The target is an Agenet-like domain-containing protein from Cyanophyceae.

Target sequence: MKNKVLFGAIFMATWVGTLIPGALAASPCSVGQKAEVLWKEKWYPATVLKVNNNDNCYITYEGYDSSWNEWVGAERFRASFEVGDAVRILWKRKWYKGQVLEVSNDLYKITYDGYDSSWDEWVEPSRVSR

Starting binder sequence: QNPNLMPGETEEEREERQFQSDVTYIYAIMRNMAEARAAGEEPDADVVRLFEENLGAFMKKNGIEDPEAAIALVIARQ

A model of the two together, with the target as the first chain:
Amino acid sequence: MKNKVLFGAIFMATWVGTLIPGALAASPCSVGQKAEVLWKEKWYPATVLKVNNNDNCYITYEGYDSSWNEWVGAERFRASFEVGDAVRILWKRKWYKGQVLEVSNDLYKITYDGYDSSWDEWVEPSRVSR
Amino acid sequence: QNPNLMPGETEEEREERQFQSDVTYIYAIMRNMAEARAAGEEPDADVVRLFEENLGAFMKKNGIEDPEAAIALVIARQ
Repeated sequence: MKNKVLFGAIFMATWVGTLIPGALAASPCSVGQKAEVLWKEKWYPATVLKVNNNDNCYITYEGYDSSWNEWVGAERFRASFEVGDAVRILWKRKWYKGQVLEVSNDLYKITYDGYDSSWDEWVEPSRVSR
Repeated sequence: QNPNLMPGETEEEREERQFQSDVTYIYAIMRNMAEARAAGEEPDADVVRLFEENLGAFMKKNGIEDPEAAIALVIARQ
């Protein structure tokens, strides 16, 4: 048992790489927008309450009271989407309209408007925008 | 020409993109399991099942008989 777990742990350490810096950019936020906020290395669901002229977002954490509300910058903020949301998907440096089909394992499965399901794909959040 | 092809895409490019999509998803599931184990926990049974199903389908689609070879391919392409 432990030899198999140790083998898996070694394989796991080989699999986990560092985040690529280019995935840090966040879209500008809007009041009422659903989002995720990075707090102590984990993304938490949040809602945007206010925005300011410096592209900072004042957020409330879902399930927590307003004493946790805070301003966050782009490095701690990312848009979040649900099944059925109309989105734009970055593909070969262009944005295409599409829709979210599934959400799983911090990925979105999307479909492209005007194209059949053979083009559906799993994408990282950095490729999806409003 | 297929009217459902995206601009500038061939059938071969569509197949490559589907392959890459499979790789991306399997790798994300593997990372979820790895993060649980790094935290001293067992991965969620649903996540483990999802991994086994998606890796198995990937192996059949690509003619890979050895799961370790499939995992190595996913890592190399990610």

Every structure and outcome here is a computer prediction, not a laboratory measurement.

Trial 1 swaps the binder's E to F at loop position 9 and M to W at position 33, in the first helix. The parent sequence, for now the starting design, cannot be placed reliably on the target, so the old contacts are unknown. Carrying these swaps, the binder is predicted to bind much like the parent, and neither is kept. F9 rests against the target's W91 and W119, and W33 against its F11 and M12, without evident benefit.

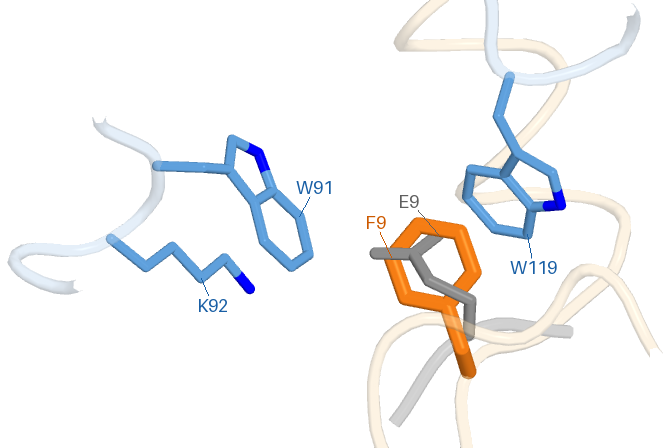
E to F at position 9 beside target W91, K92 and W119, with old side chains gray, new ones orange and target residues blue. These views use one predicted model apiece and draw its polar contacts as dashes; some don't hold up in repeat predictions, and the text doesn't count them.

Trial 2 swaps L to Q at loop position 5, and Q to E at 18 and Y to W at 25 in the first helix, all without known partners. Predicted affinity goes down, and the swaps are dropped. The variant's placement is also uncertain, so contacts offer no explanation.

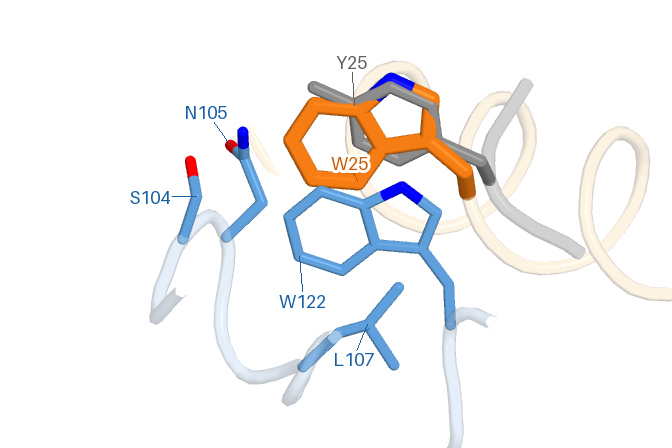
Y to W at position 25, with target S104, N105, L107 and W122.

Trial 3 swaps Y to N at position 25 and R to D at 31, both in the still unplaced first helix. The pair weakens predicted binding and is discarded. A ring is lost and a charge reversed, but no trustworthy complex shows whether either matters.

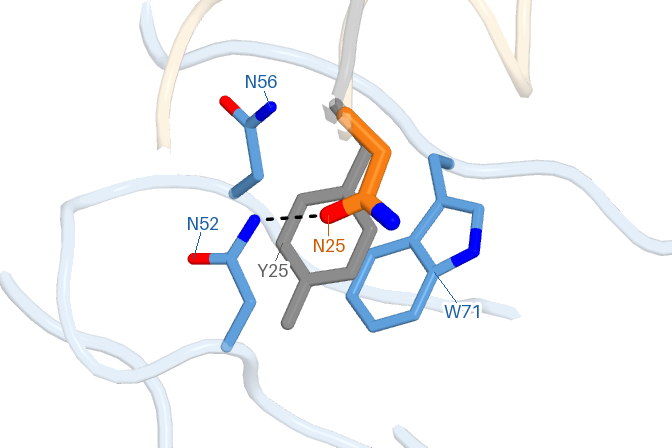
Y to N at position 25, with target N52, N56 and W71, the old binder overlaid on the new pose.

Trial 4 swaps N to Y at loop position 4 and, one in each helix, Y to H at 27, L to Y at 50 and I to L at 75. None has established contacts. With these swaps, the binder is expected to bind worse than the parent, which stays. Its position on the target remains unresolved.

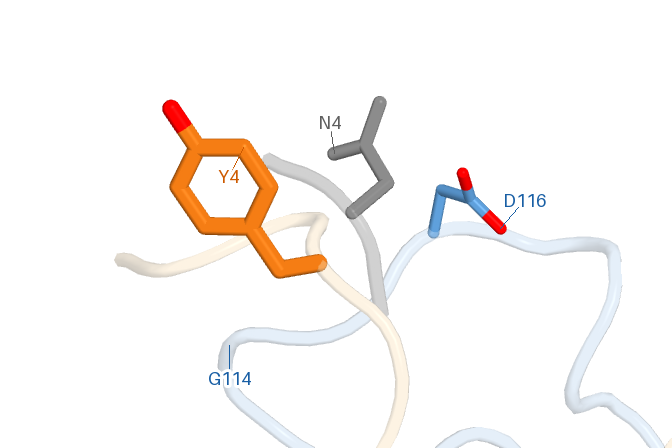
N to Y at position 4, with target G114 and D116.

Trial 5 swaps R to E at position 17, S to K at 21 and M to V at 30, first-helix residues with no known partners. Computed affinity falls, and the swaps are set aside. Again there is no dependable structure to interpret.

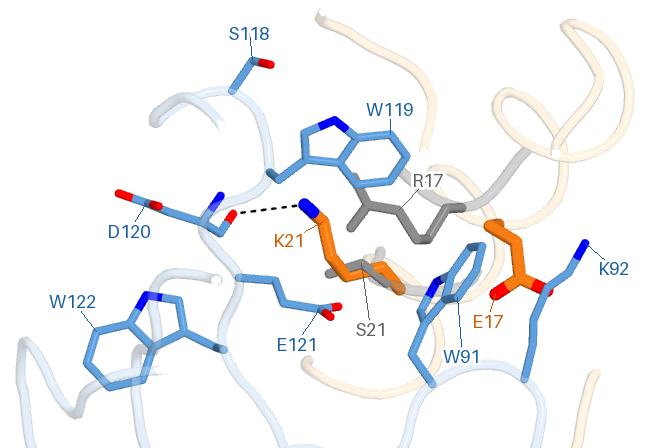
R to E at position 17 and S to K at 21, with target W91, K92 and S118 through W122.

Trial 6 swaps L to E at position 5, M to E at 6, Y to A at 25 and L to Y at 50, whose contacts are likewise unknown. The set weakens modelled binding and is dropped. Losing greasy side chains could hurt, but the variant has no clear placement to confirm this.

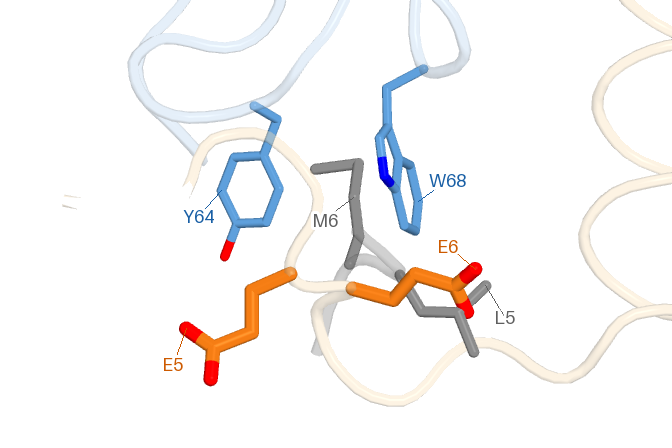
L to E at position 5 and M to E at 6, with target Y64 and W68, the old binder overlaid on the new pose.

Trial 7 swaps E to T at position 13 and N to T at 32, toward opposite ends of the first helix and without assigned partners. Carrying both, the binder is predicted to bind far better and becomes the parent sequence. It now settles on the target, with T32 hydrogen-bonding to target N105 and T13 making no lasting contact. That bond may help, but the gain belongs to the pair.

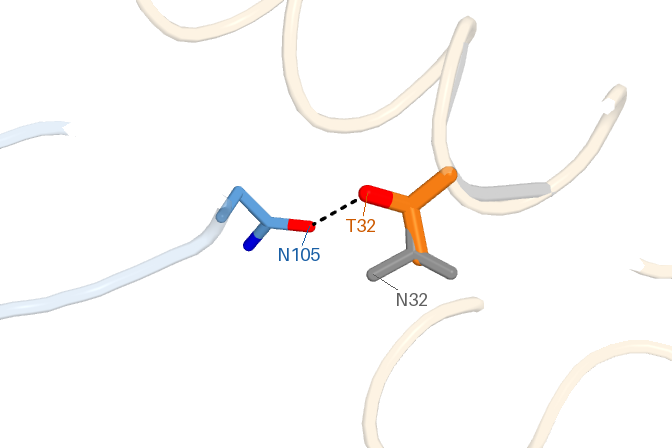
N to T at position 32, with target N105, the old binder overlaid on the new pose.

Trial 8 swaps R to K at position 31, E to P at 35 and L to K at 50. R31 grazes the target's N105 and E124, L50 grazes its S104 and N105, and E35 has no regular partner. Predicted affinity drops, so the parent stands. K50 hydrogen-bonds to S104 and N105, while K31 and P35 hold no contact. Proline, which lacks the backbone NH a helix needs, may cost more than those bonds repay.

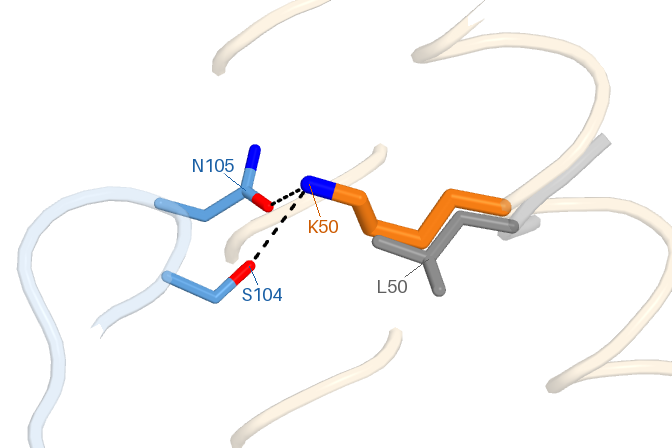
L to K at position 50, with target S104 and N105.

Trial 9 swaps E to W at position 9, R to L at 14 and I to S at 29. On the target, E9 lies against W91 and W119 and forms a salt bridge with K92, R14 lies against S118 and W119, and I29 brushes N105. The swaps greatly weaken predicted binding and are discarded. The binder can no longer be placed reliably, perhaps because both ends of the interface are disturbed together.

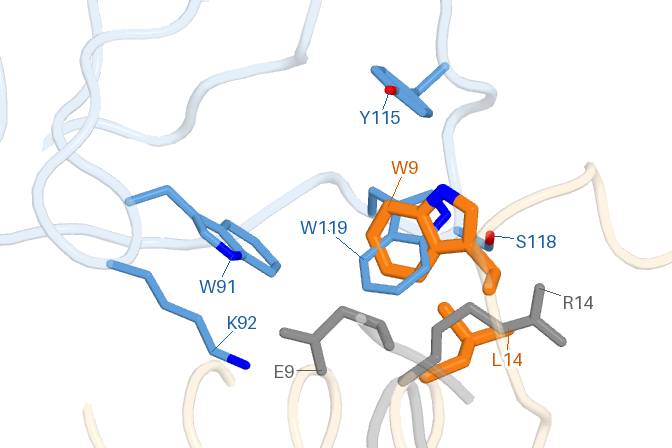
E to W at position 9 and R to L at 14, with target W91, K92, Y115, S118 and W119, the variant overlaid on the earlier pose.

Trial 10 swaps Y to L at position 25 and T back to N at 32. Y25 rests against target S104 and W122 and hydrogen-bonds to S104, while T32 bonds to target N105. This binder is expected to bind worse than the parent and is dropped. N32 still bonds to N105, so that bond is not unique to threonine. L25 keeps only W122, suggesting that tyrosine's hydroxyl and reach are useful.

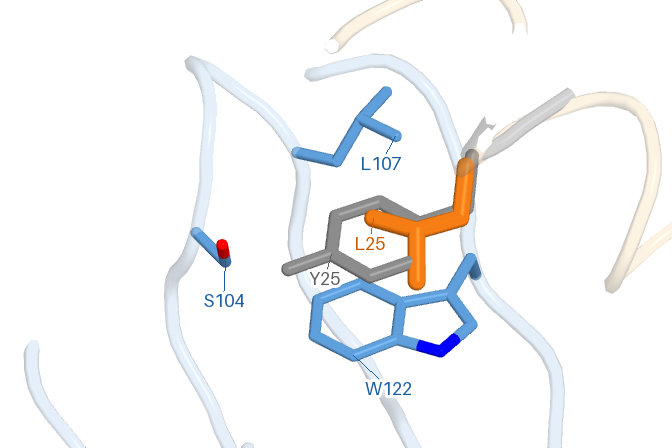
Y to L at position 25, with target S104, L107 and W122, the old binder overlaid on the new pose.

Trial 11 swaps N to D at position 4 and V to L at 47, in the second helix. N4 touches target Y115, hydrogen-bonds to the backbone of G114, and bonds through its own backbone to W119. V47 skims target N105. Computed affinity stays about the same, and the parent is retained. L47 also skims N105. D4 keeps only the W119 bond and sits near the target's like-charged D116, which this exposed-looking loop position may simply tolerate.

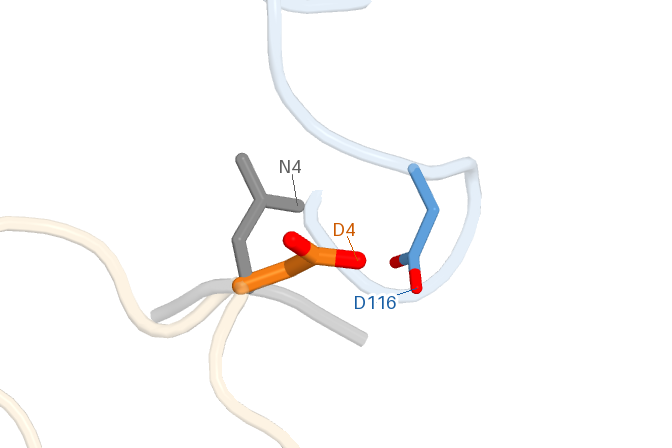
N to D at position 4, with target D116, the old binder overlaid on the new pose.

Trial 12 swaps R to T at position 17 and A to R at 28. R17 touches target W91 and forms a salt bridge with E121, close to the target's positive R127. A28 rests on target L107. The pair weakens modelled binding and is not kept. T17 meets W119 and E121, while R28 touches L107 and N105 and bonds to the backbone of target N105 and D106. The binder shifts: its T13 and Q18 gain contacts, but its P7 leaves target Y96 and its E9 leaves W119. Accommodating the long arginine may pull the loop away.

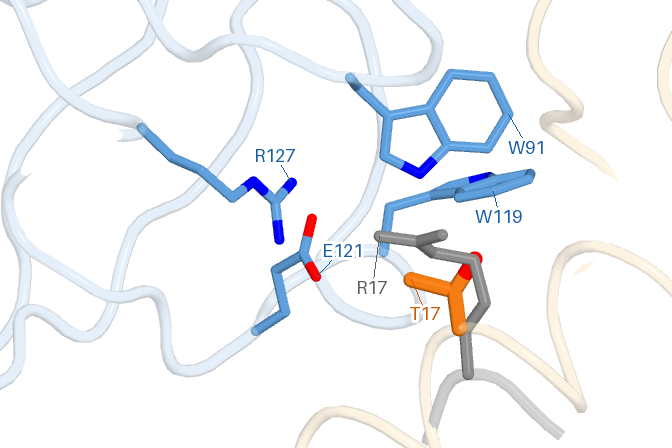
R to T at position 17, with target W91, W119, E121 and R127.

Trial 13 swaps T to L at position 24, A to S at 28 and I to L at 29. T24 and A28 both touch target L107, and I29 brushes N105. Carrying these swaps, the binder is predicted to bind better and becomes the parent sequence. L24 spreads across the target's L107, W122, V123 and E124, S28 hydrogen-bonds to N105 through side chain and backbone, and L29 settles against N105. Fuller hydrophobic packing beside new polar bonds plausibly outweighs binder P7 losing target Y96.

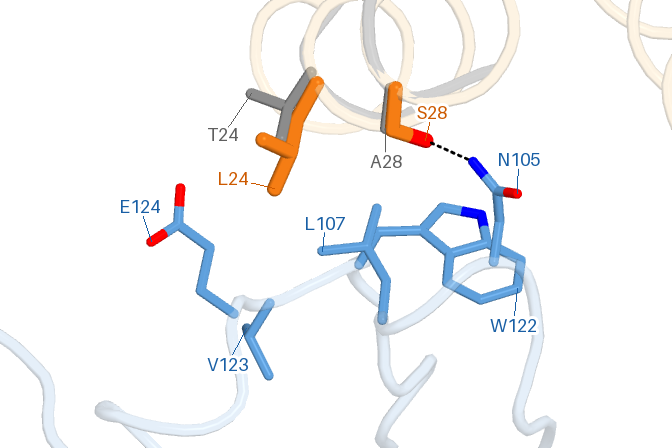
T to L at position 24 and A to S at 28, with target N105, L107, W122, V123 and E124, the old binder overlaid on the new pose.

Trial 14 swaps E to S at position 9 and V to A at 23. E9 still engages target W91, K92 and W119, whereas V23 has no steady partner. Predicted affinity goes down, and the parent stays. S9 touches only W119 and A23 nothing consistently, although binder P7 regains target Y96 and S28 reaches L107. The cost could lie in the lost salt bridge or in V23's role within the binder.

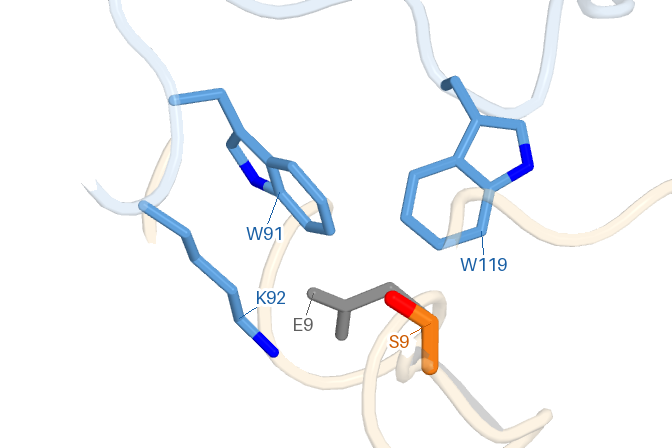
E to S at position 9, with target W91, K92 and W119.

Trial 15 swaps R to F at position 17 and T to D at 32. R17 lies against target W91 and W119 and pairs with E121, and T32 bonds to target N105. The swaps sharply weaken predicted binding and are dropped. F17 touches W91, W119 and E121 but offers no polar partner, and D32 only grazes N105. Losing polar links at both sites probably contributes.

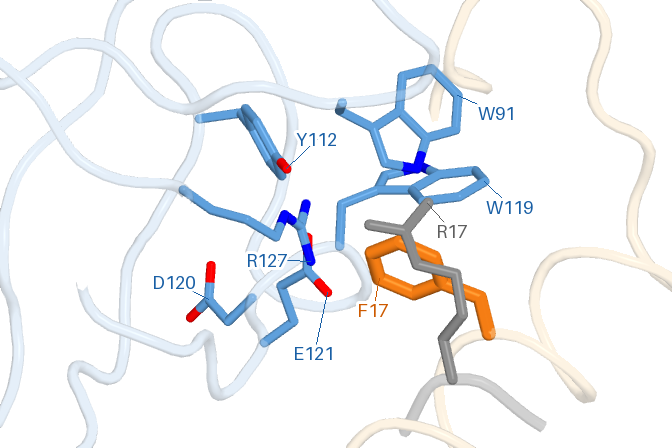
R to F at position 17, with target W91, Y112, W119, D120, E121 and R127.

Trial 16 swaps R to H at position 14, R to M at 17 and L to A at 24. On the target, R14 bonds to S118 and touches W119, R17 spans W91, W119 and E121, and L24 covers L107 and W122 through E124. This binder is expected to bind far worse and is discarded. H14 keeps those partners and adds a bond to the backbone of S118. M17, however, loses W91 and the salt bridge, and A24 scarcely reaches L107, which S28 now touches. The losses at 17 and 24 are the likelier causes.

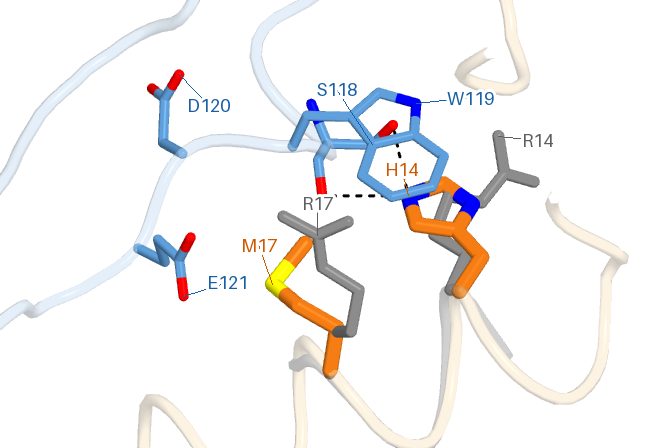
R to H at position 14 and R to M at 17, with target S118 through E121, the old binder overlaid on the new pose.

Trial 17 swaps M to S at position 6, E to W at 9 and L to M at 24. M6 nestles among the target's Y96, Y112, Y115 and W119, E9 engages W91, K92 and W119, and L24 covers the patch beside L107. Computed affinity declines, so the parent stands. M24 keeps leucine's partners, while W9 takes over methionine's aromatic neighbors and, like S6, bonds to Y96. The binder shifts, and its N4 and L5 lose their links to W119, suggesting that tryptophan fills this site at the loop's expense.

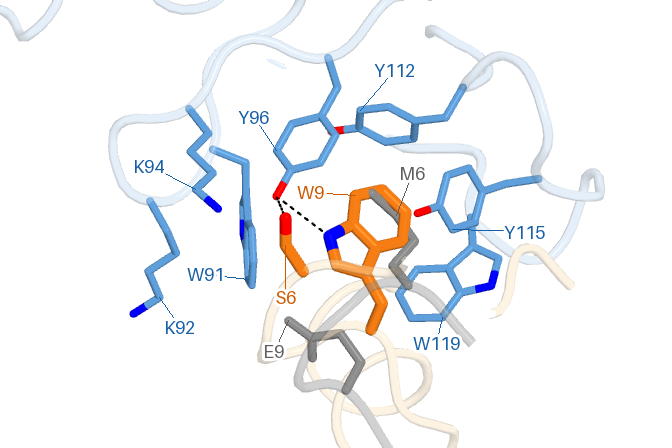
M to S at position 6 and E to W at 9, with target W91, K92, K94, Y96, Y112, Y115 and W119.

Trial 18 swaps E to S at position 9, E to K at 15, R to N at 17 and E to R at 53. E9 and R17 both touch target W91 and W119, with salt bridges to K92 and E121 respectively. E15 and E53 have no steady partners. The set strengthens predicted binding and becomes the parent sequence. N17 hydrogen-bonds to W91 and E121 and rests against W119, while S9 only brushes the tryptophans and K15 and R53 stay unengaged. Binder P7 regains target Y96, and T13 reaches W91. Asparagine may succeed by keeping a polar link to E121 without placing a positive charge near R127, though no variant isolates it. The K92 salt bridge appears dispensable in this setting.

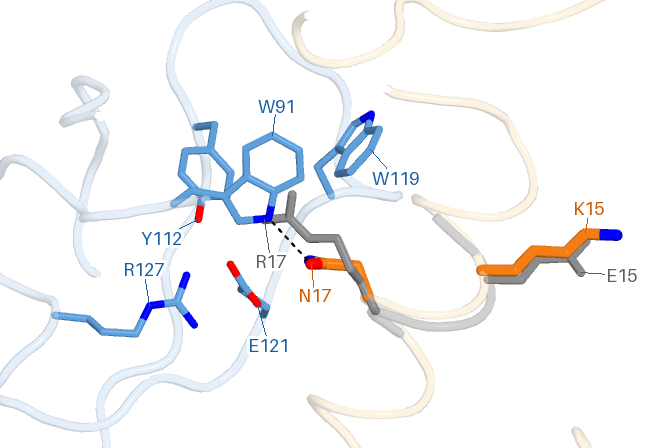
R to N at position 17 and E to K at 15, with target W91, Y112, W119, E121 and R127.

This design, combining trials 7, 13 and 18, is the best overall, with a confidently modelled interface and far stronger predicted binding than the start.

Final binder sequence: QNPNLMPGSTEETRKENQFQSDVLYIYSLMRTMAEARAAGEEPDADVVRLFERNLGAFMKKNGIEDPEAAIALVIARQ

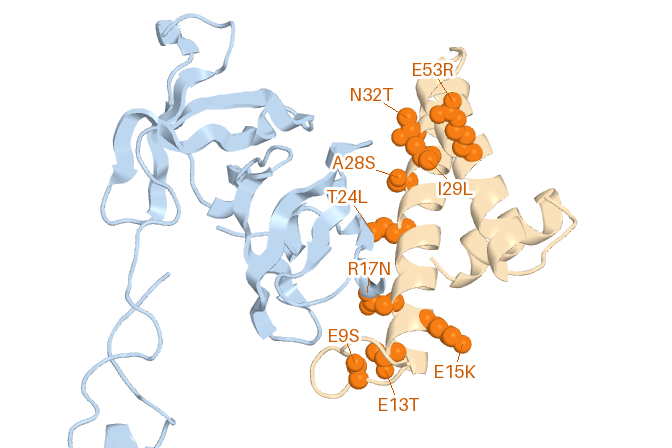
The final complex, with the target pale blue, the binder pale orange and side chains that differ from the start as orange spheres.

The predictions favor a binder that engages two neighboring regions, though swaps tested in groups make each preference an inference. At the target's aromatic cluster of W91, Y96, Y112, Y115 and W119, they favor a loop with flexible, hydrophobic M6 flanked by L5 and P7, with N4 bonding alongside. The first helix adds T13 against W91, R14 against S118 and W119, and Q18 bonded to the backbone of S118. Position 17 appears to suit a neutral amide that bonds to both W91 and E121.

Farther along, binder S21 bonds to the backbone of target W122, and position 24 favors a leucine-sized hydrophobe against L107, W122 and V123. Tyrosine at 25 reaches both S104 and W122, while small hydroxyl side chains at 28 and 32 bond to N105, with L29 beside them. The predictions argue against tryptophan at 9, purely hydrophobic residues at 17, shrinking 6, 24 or 25, arginine at 28, aspartate at 32 and proline within the helix.